The target is the large ribosomal subunit protein uL18c from Ochrophyta.

Target sequence: MMGKREKKRIKGDGRKPRLAVFRSNKHIYAQVIDDSDSTTITSCSTLEIEVKAKCEKTSNKVASKIVGEIIGTRLLEQDIKEIVFDRGQKSYHGRIKELAEGARLVGLNF

Starting minibinder sequence: MEELRKKFIELFKKEPKAQKIIKALSDEEFKDFVRWQLREIYKSKADPAKKSKEAIEFEEGFIKLAKELLQ

Folding the sequences together gives this model.
């Protein structure tokens, strides 16, 4: 056994990775991190062609939901069904909420 | 500022999604992105024995450029 339980530092791993979100005025960038080895499992932003193909930029909420759906789909394709949602200092509101709801819609548990 | 931003873009050569975001941000938002990514790197340093050589090189280069940008 490794011995210590690092209560604050261990937020995610390969089976339950951490979804981290950066938000600017016009864009959202999400990355999914395996904190055990510091690898990025997948990422998505509102600038991706796949996101743009599914919405015309009608609102940041629509694009944010699509980012969540794409992230969720990519994780499910890797047989990852549970995540830790890391909103940082942001409230669960607006585009952050829409991204999370998109990920839940496709089947992620968090 | 423009020269530093180009150096960050080169550092993310294996992450074109991040490159596109960096190019689209205002100067103020770019500093926020760098601060955000530094915090992500700090969290990952808790497990140094498992990091690849590429990850270590990226993090060291990122920290060096961020120190120059944010001082």
């Amino acid at each position: 056994m490794m011995g210590k339980r690092e209560k604050k530092r261990i937020k995610g791993d390969g089976r339950k990775p951490r979804l981290a979100v950066f938000r600017s005025n016009k864009h959202i960038y999400a990355q999914v991190i395996d904190d055990s080895d510091s690898t990025t499992i997948t990422s998505c932003s509102t600038l991706e062609i796949e996101v743009k193909a599914k919405c015309e930029k009608t609102s940041n909420k629509v694009a944010s939901k699509i980012v969540g759906e794409i992230i969720g789909t990519r994780l499910l394709e890797q047989d990852i069904k549970e995540i830790v949602f890391d909103r940082g200092q942001k409230s669960y509101h607006g585009r952050i909420k829409e991204l999370a709801e998109g990920a839940r819609l496709v089947g992620l548990n968090f | 500022m423009e020269e530093l931003r180009k150096k960050f873009i080169e550092l993310f050569k294996k992450e074109p999604k991040a490159q596109k975001i960096i190019k689209a941000l205002s100067d103020e938002e770019f500093k926020d992105f760098v601060r955000w990514q530094l915090r992500e790197i700090y969290k990952s340093k808790a497990d140094p024995a498992k990091k690849s050589k590429e990850a270590i090189e990226f993090e060291e280069g990122f920290i060096k450029l961020a120190k120059e940008l944010l001082q």

Every structure and effect described here comes from computational prediction of the complex rather than from measurement.

## Trial 1: Ala46Trp

Ala46Trp enlarges a binder loop residue that has no stable contact with the target. The substitution is predicted to be neutral. The indole only grazes target Arg9, probably burying too little surface to matter. The parent sequence, which is replaced only when a variant improves on it, is retained.

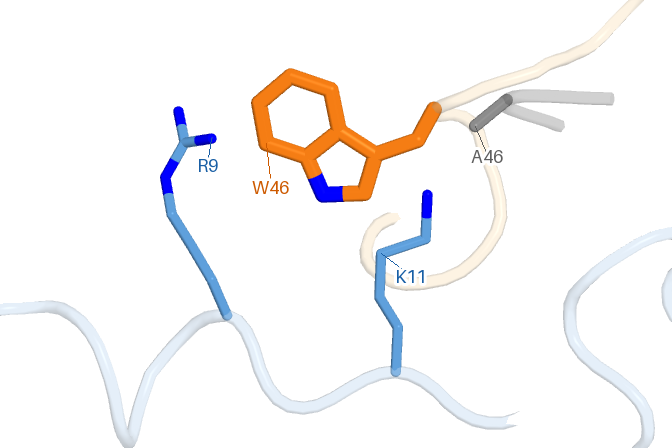
Ala46Trp near target Arg9 and Lys11, with the old side chain gray, the new one orange and target residues blue. In every panel, a dashed line is a polar contact in that particular model; a bond that most other predictions lack is treated as absent in the text.

## Trial 2: Ala18Asp

In binder helix 2, Ala18Asp adds a carboxylate where alanine brushes target Tyr29. Predicted affinity is essentially unchanged. Asp18 hydrogen-bonds to Tyr29 and rests against it, but binder Ile21 loses its packing on that ring, which may cancel the gain.

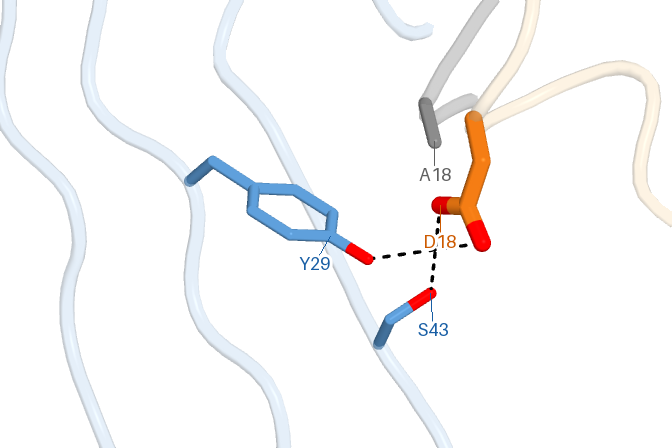
Ala18Asp beside target Tyr29 and Ser43.

## Trial 3: Asp32Ile + Ser44Thr

Binder Asp32, in helix 3, skims target Phe22, while loop residue Ser44 hydrogen-bonds to target Ser38. Asp32Ile + Ser44Thr is predicted to be neutral. Ile32 remains marginal, Thr44 keeps the bond and packs against target Asp35, and binder Glu59 also bonds to Ser38. These additions apparently contribute little overall.

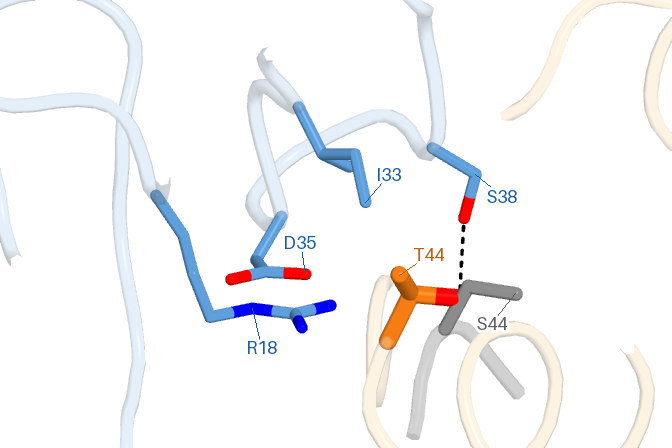
Ser44Thr among target Arg18, Ile33, Asp35 and Ser38.

## Trial 4: Glu15Asp

Glu15Asp shortens a binder loop residue in faint contact with target Tyr29. Predicted binding stays about the same. Asp15 only brushes target Tyr29 and Ser43, consistent with a peripheral position where either acid serves.

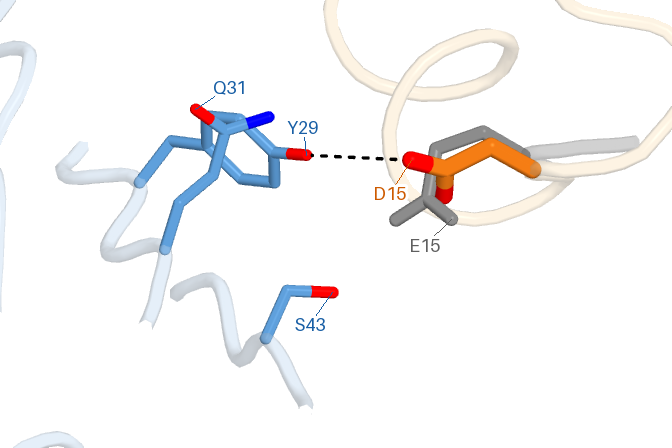
Glu15Asp near target Tyr29, Gln31 and Ser43.

## Trial 5: Glu15Asn + Lys17Trp

Glu15Asn + Lys17Trp alters the same peripheral residue and a helix 2 lysine that packs against target Ser43 and forms a salt bridge with target Glu48. The pair is predicted to weaken binding severely. The binder cannot be placed reliably, so its new contacts are unknown. Exchanging the salt bridge for a bulky ring is a plausible cause, although this trial does not separate the substitutions.

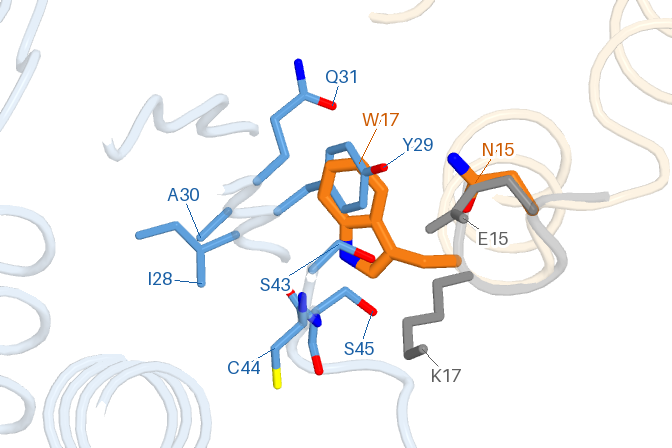
Glu15Asn + Lys17Trp overlaid on the parent pose, near target Tyr29, Gln31 and Ser43.

## Trial 6: Lys20Gly + Ile21Val

Lys20Gly + Ile21Val trims binder helix 2, where Lys20 grazes target Leu47 and Ile21 lies against target His27, Tyr29, Ser45 and Leu47. The predicted effect is neutral. Val21 retains Tyr29 and Leu47, which may be the essential hydrophobic contacts. Binder Lys17 loses its salt bridge, suggesting that this charge pair is dispensable.

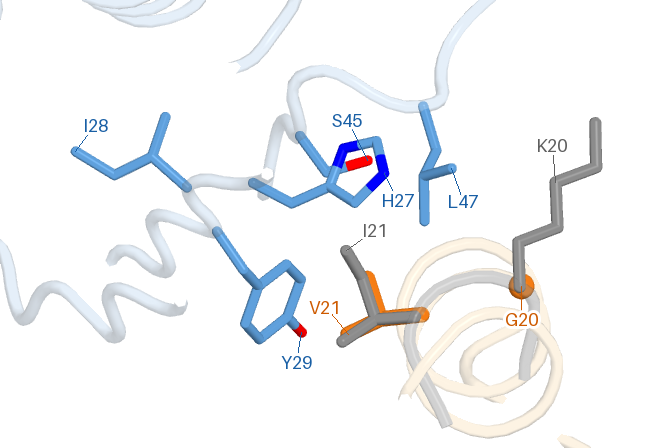
Lys20Gly + Ile21Val facing target His27, Tyr29, Ser45 and Leu47.

## Trial 7: Ala55Arg

Ala55Arg lengthens a residue in binder helix 4 that makes no persistent target contact. It is predicted to strengthen binding and enters the parent sequence. Arg55 packs against target Ser38 and hydrogen-bonds to its backbone. The long side chain appears to extend the interface, and its charge may suit the neighbouring acidic target loop.

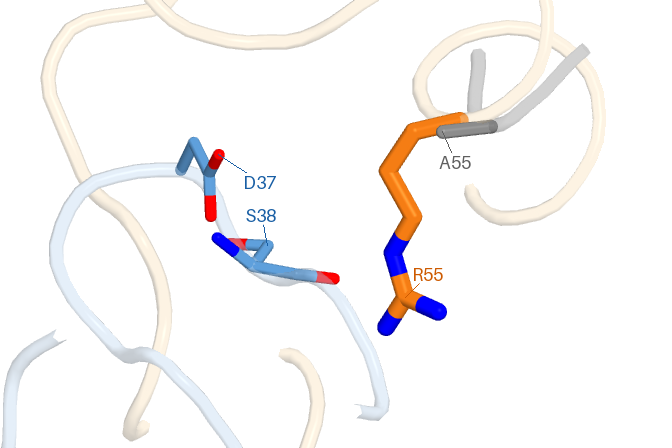
Ala55Arg beside target Asp37 and Ser38.

## Trial 8: Ala18Met + Glu29Val

Binder Ala18 scarcely reaches target Tyr29, whereas Glu29, in helix 3, rests on target Ser24 and hydrogen-bonds to the backbone and side chain of target Asn25. With Ala18Met + Glu29Val, predicted affinity is far lower. No dependable binding arrangement emerges. Valine's side chain cannot supply those bonds, which may explain part of the loss, but crowding by methionine is also possible.

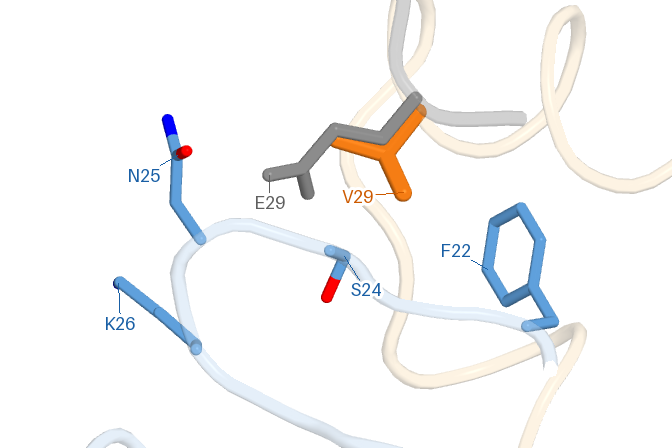
Glu29Val near target Phe22, Ser24 and Asn25.

## Trial 9: Ile21Thr + Gln37Ile

Ile21Thr + Gln37Ile replaces the binder isoleucine seated on target Tyr29, Ser45 and Leu47, and a helix 3 glutamine that skims target Gln31. The combination is predicted to be deleterious. Thr21 keeps only faint contacts, Ile37 has no stable partner, and binder Glu29 loses a bond to target Asn25. Because the similarly sized valine is tolerated at position 21, threonine's polarity is a likely contributor.

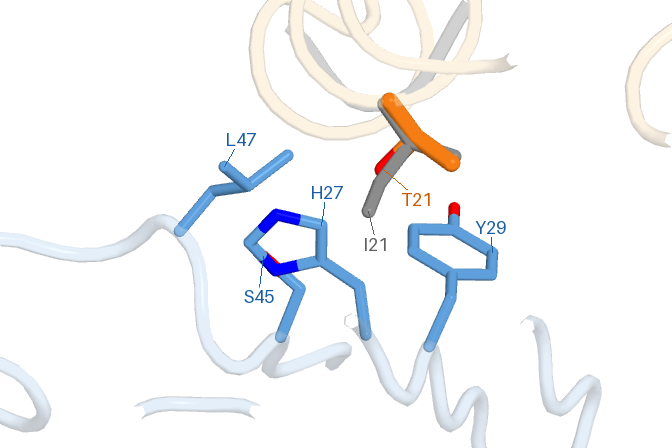
Ile21Thr facing target His27, Tyr29, Ser45 and Leu47.

## Trial 10: Arg55Asp

Arg55Asp reverses the charge of the binder residue bonded to the backbone of target Ser38. Predicted affinity is lower. Asp55 loses that bond and merely grazes target Asp37 and Thr39. Shorter reach, perhaps compounded by repulsion from Asp37, probably accounts for the decline.

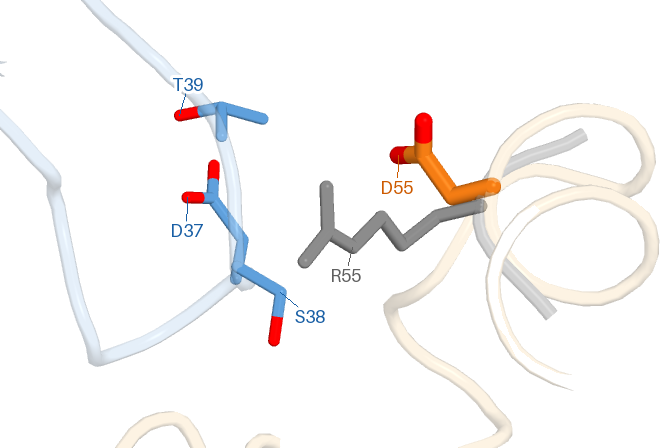
Arg55Asp beside target Asp37, Ser38 and Thr39.

## Trial 11: Trp36Ala + Glu59Lys

Binder Trp36, in helix 3, covers target strand residues Ala20, Val21, Phe22, Tyr29 and Gln31 and hydrogen-bonds to the Val21 backbone. Glu59, in helix 4, brushes target Ser38. Trp36Ala + Glu59Lys is predicted to weaken binding. Ala36 hardly reaches Phe22, and new contacts, including a bond from Lys59 to Ser38, seem unable to compensate for the missing indole.

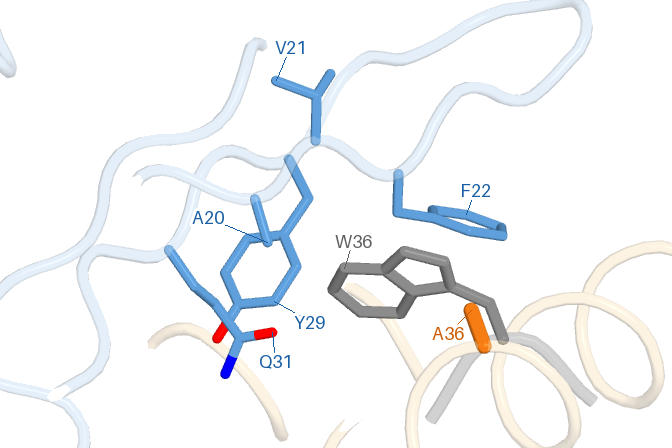
Trp36Ala over target Ala20, Val21, Phe22, Tyr29 and Gln31.

## Trial 12: Trp36Leu + Glu40Phe

Trp36Leu + Glu40Phe removes the same indole along with the salt bridge from binder Glu40, one helical turn away, to target Arg18. The pair is predicted to be strongly deleterious. Leu36 packs only against target Phe22, while Phe40 meets target Ala20, Gln31 and Ile33. These hydrophobic contacts apparently cannot replace the indole's fit and the lost polar interactions.

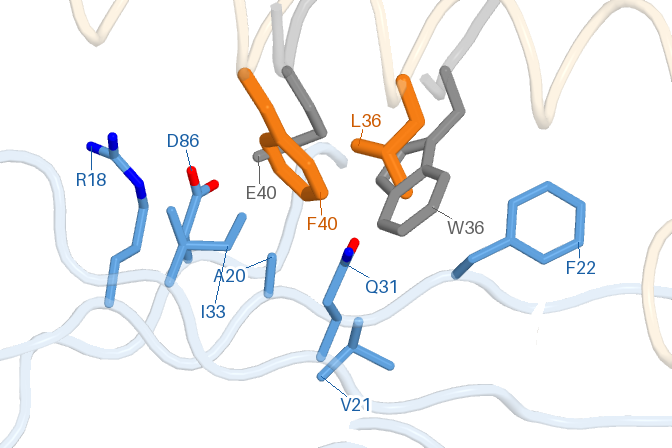
Trp36Leu + Glu40Phe near target Arg18, Ala20, Phe22, Gln31 and Ile33.

## Trial 13: Ile21Leu

Ile21Leu moves the branch point of the binder side chain touching target Tyr29, Ser45 and Leu47. Predicted affinity is comparable to that of the parent sequence. Leu21 keeps Tyr29 and Leu47 and exchanges Ser45 for target Phe22, while binder Glu29 loses a bond to target Asn25. Hydrophobicity seems more important here than exact shape.

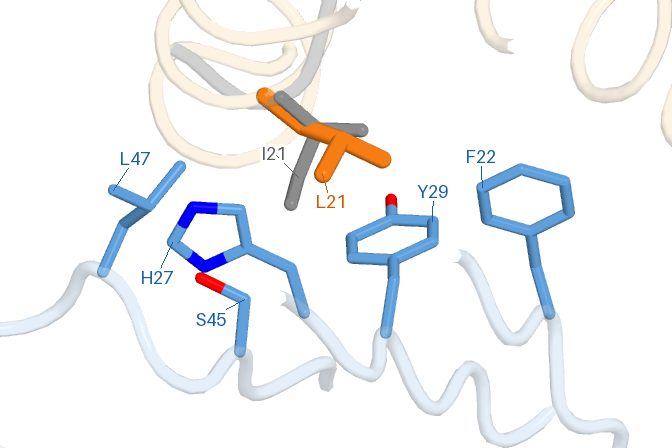
Ile21Leu among target Phe22, Tyr29, Ser45 and Leu47.

## Trial 14: Lys17Trp

Lys17Trp, now alone, replaces the binder lysine that bonds to the backbone of target Ser43 and pairs with target Glu48. Binding is predicted to weaken. Trp17 settles on target Gln31, Thr40 and Ser43, the binder shifts, and its Ile21, Leu25 and Glu29 each lose packing. The ring probably finds room at the expense of the surrounding interface.

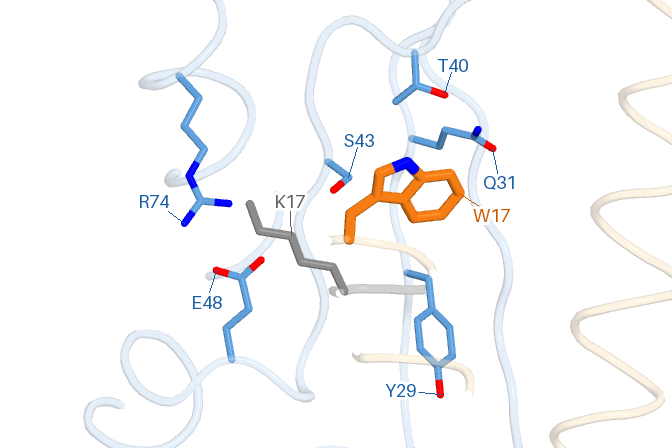
Lys17Trp near target Gln31, Thr40, Ser43 and Glu48.

## Trial 15: Gln37Asn + Glu40Gln

Binder Gln37 lightly contacts target Gln31, and binder Glu40 pairs with target Arg18 while lying near the like charge of target Asp86. Gln37Asn + Glu40Gln is predicted to be beneficial, and both substitutions are carried forward. Asn37 has no lasting contact, whereas Gln40 hydrogen-bonds to Arg18 and packs against target Ile33. The amide may relieve repulsion while preserving a polar link, though its contribution is not isolated.

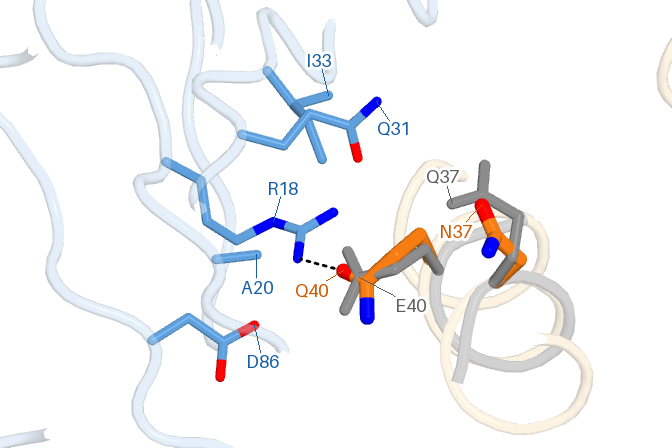
Gln37Asn + Glu40Gln near target Arg18, Gln31, Ile33 and Asp86.

## Trial 16: Glu29Met

Glu29Met removes the binder carboxylate that lies against target Ser24 and hydrogen-bonds to target Asn25. Predicted affinity falls. Met29 packs against target Phe22 and Ser24 but forms no hydrogen bonds, suggesting that this target loop needs an acceptor more than additional nonpolar surface.

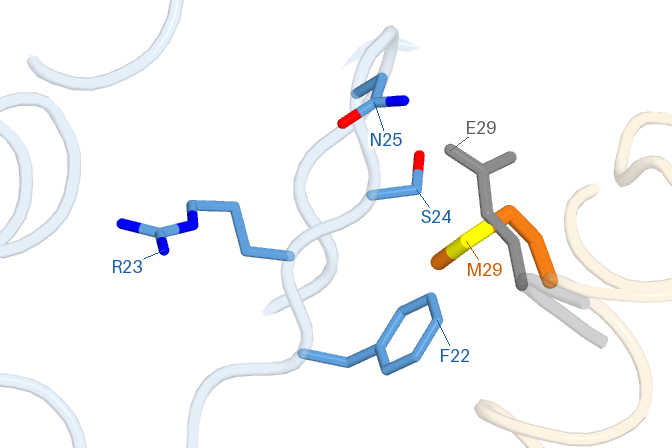
Glu29Met beside target Phe22, Ser24 and Asn25.

## Trial 17: Lys17Arg + Ser44Tyr

Lys17Arg + Ser44Tyr changes the binder lysine engaging target Ser43 and Glu48, and the serine bonded to target Asp35 and Ser38. Together they are predicted to be neutral. Arg17 preserves the lysine's interactions, while Tyr44 bonds to the backbone of target Ile10 and packs against target Ile10, Lys11, Arg18 and Asp35. Losing the serine's bonds and some packing by binder Trp36 and Gln40 may offset these gains.

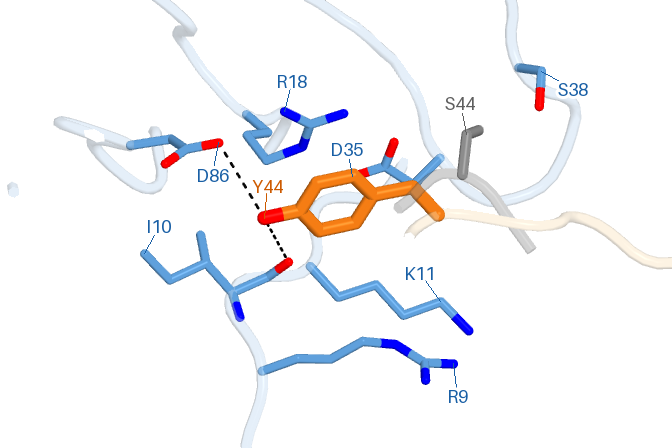
Ser44Tyr among target Ile10, Lys11, Arg18, Asp35 and Ser38.

## Trial 18: Ala18Ile + Trp36Leu

Ala18Ile + Trp36Leu enlarges the binder alanine bordering target Tyr29 and shrinks the tryptophan spanning the target strands. Predicted affinity is much lower. The complex is too uncertain for contacts to be assigned. Loss of the indole is a likely cause, since every variant lacking it fares worse, although each also carries a second substitution.

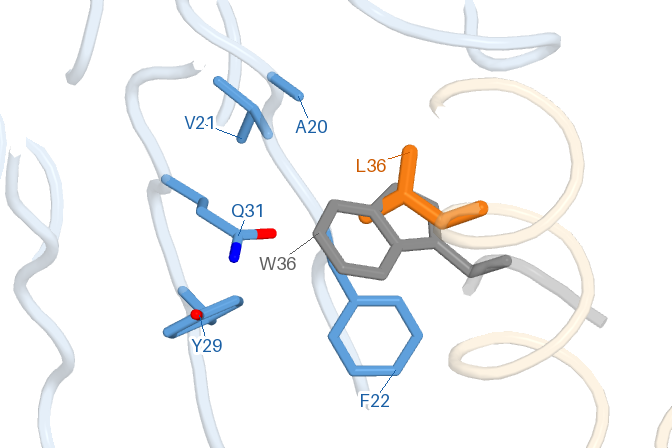
Trp36Leu over target Ala20, Val21, Phe22, Tyr29 and Gln31.

## Trial 19: Lys17Asn + Lys20Glu

Binder Lys17 engages target Ser43 and Glu48 but sits near positively charged target Arg74, while binder Lys20 grazes target Leu47. Lys17Asn + Lys20Glu is predicted to strengthen binding and joins the parent sequence. Asn17 hydrogen-bonds to Ser43 and Glu48 and packs against target Tyr29 and Cys44, and Glu20 rests on Leu47. Closer packing and reduced repulsion from Arg74 may both contribute, and neither substitution can be credited alone.

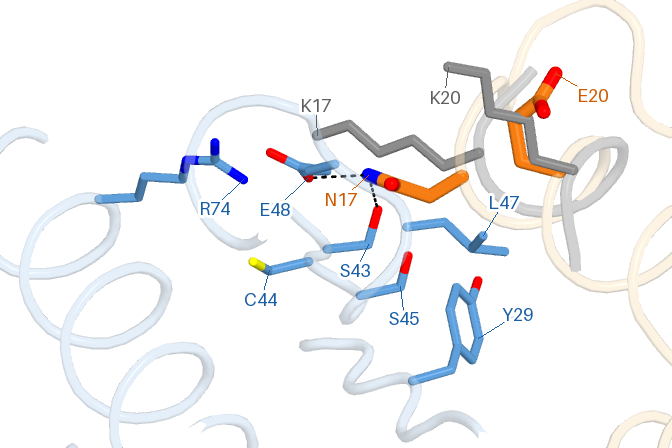
Lys17Asn + Lys20Glu near target Tyr29, Ser43, Leu47, Glu48 and Arg74.

## The final design and the target's preferences

The best design combines Lys17Asn + Lys20Glu + Gln37Asn + Glu40Gln + Ala55Arg. Its interface is modelled with confidence, and its predicted affinity is far higher than that of the starting design.

Final sequence: MEELRKKFIELFKKEPNAQEIIKALSDEEFKDFVRWNLRQIYKSKADPAKKSKERIEFEEGFIKLAKELLQ

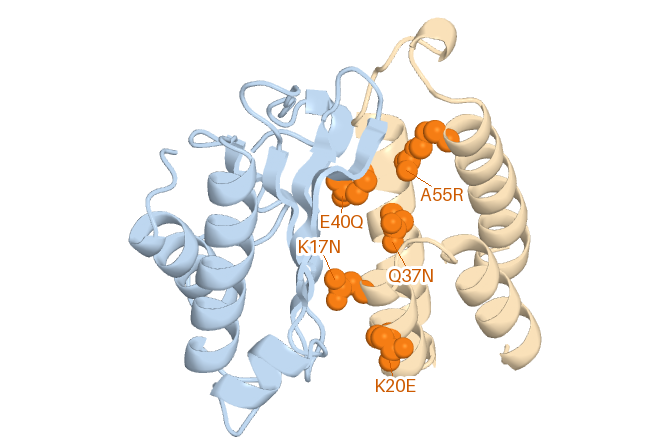
The final complex, with the target pale blue, the binder pale orange and side chains that differ from the start as orange spheres.

The predictions favor a hydrophobic centre over target Phe22, Tyr29 and Leu47. Binder Trp36 supplies broad packing and a bond to the target backbone, supported by binder Leu25 and Phe33, which are not varied. Binder position 21 suits an aliphatic side chain, with isoleucine, leucine and valine all accommodated.

Around this centre, the predictions favor hydrogen-bonding binder residues: glutamate at 29 for target Asn25, arginine at 55 for target Ser38, and, on the evidence of paired substitutions, neutral amides at 17 and 40, where the target presents both charges close together. Binder positions 32, 44 and 46 tolerate the changes tried. The modelled results argue against tryptophan at 17, nonpolar residues at 29 and aspartate at 55, and probably against threonine at 21 or a smaller side chain in place of Trp36.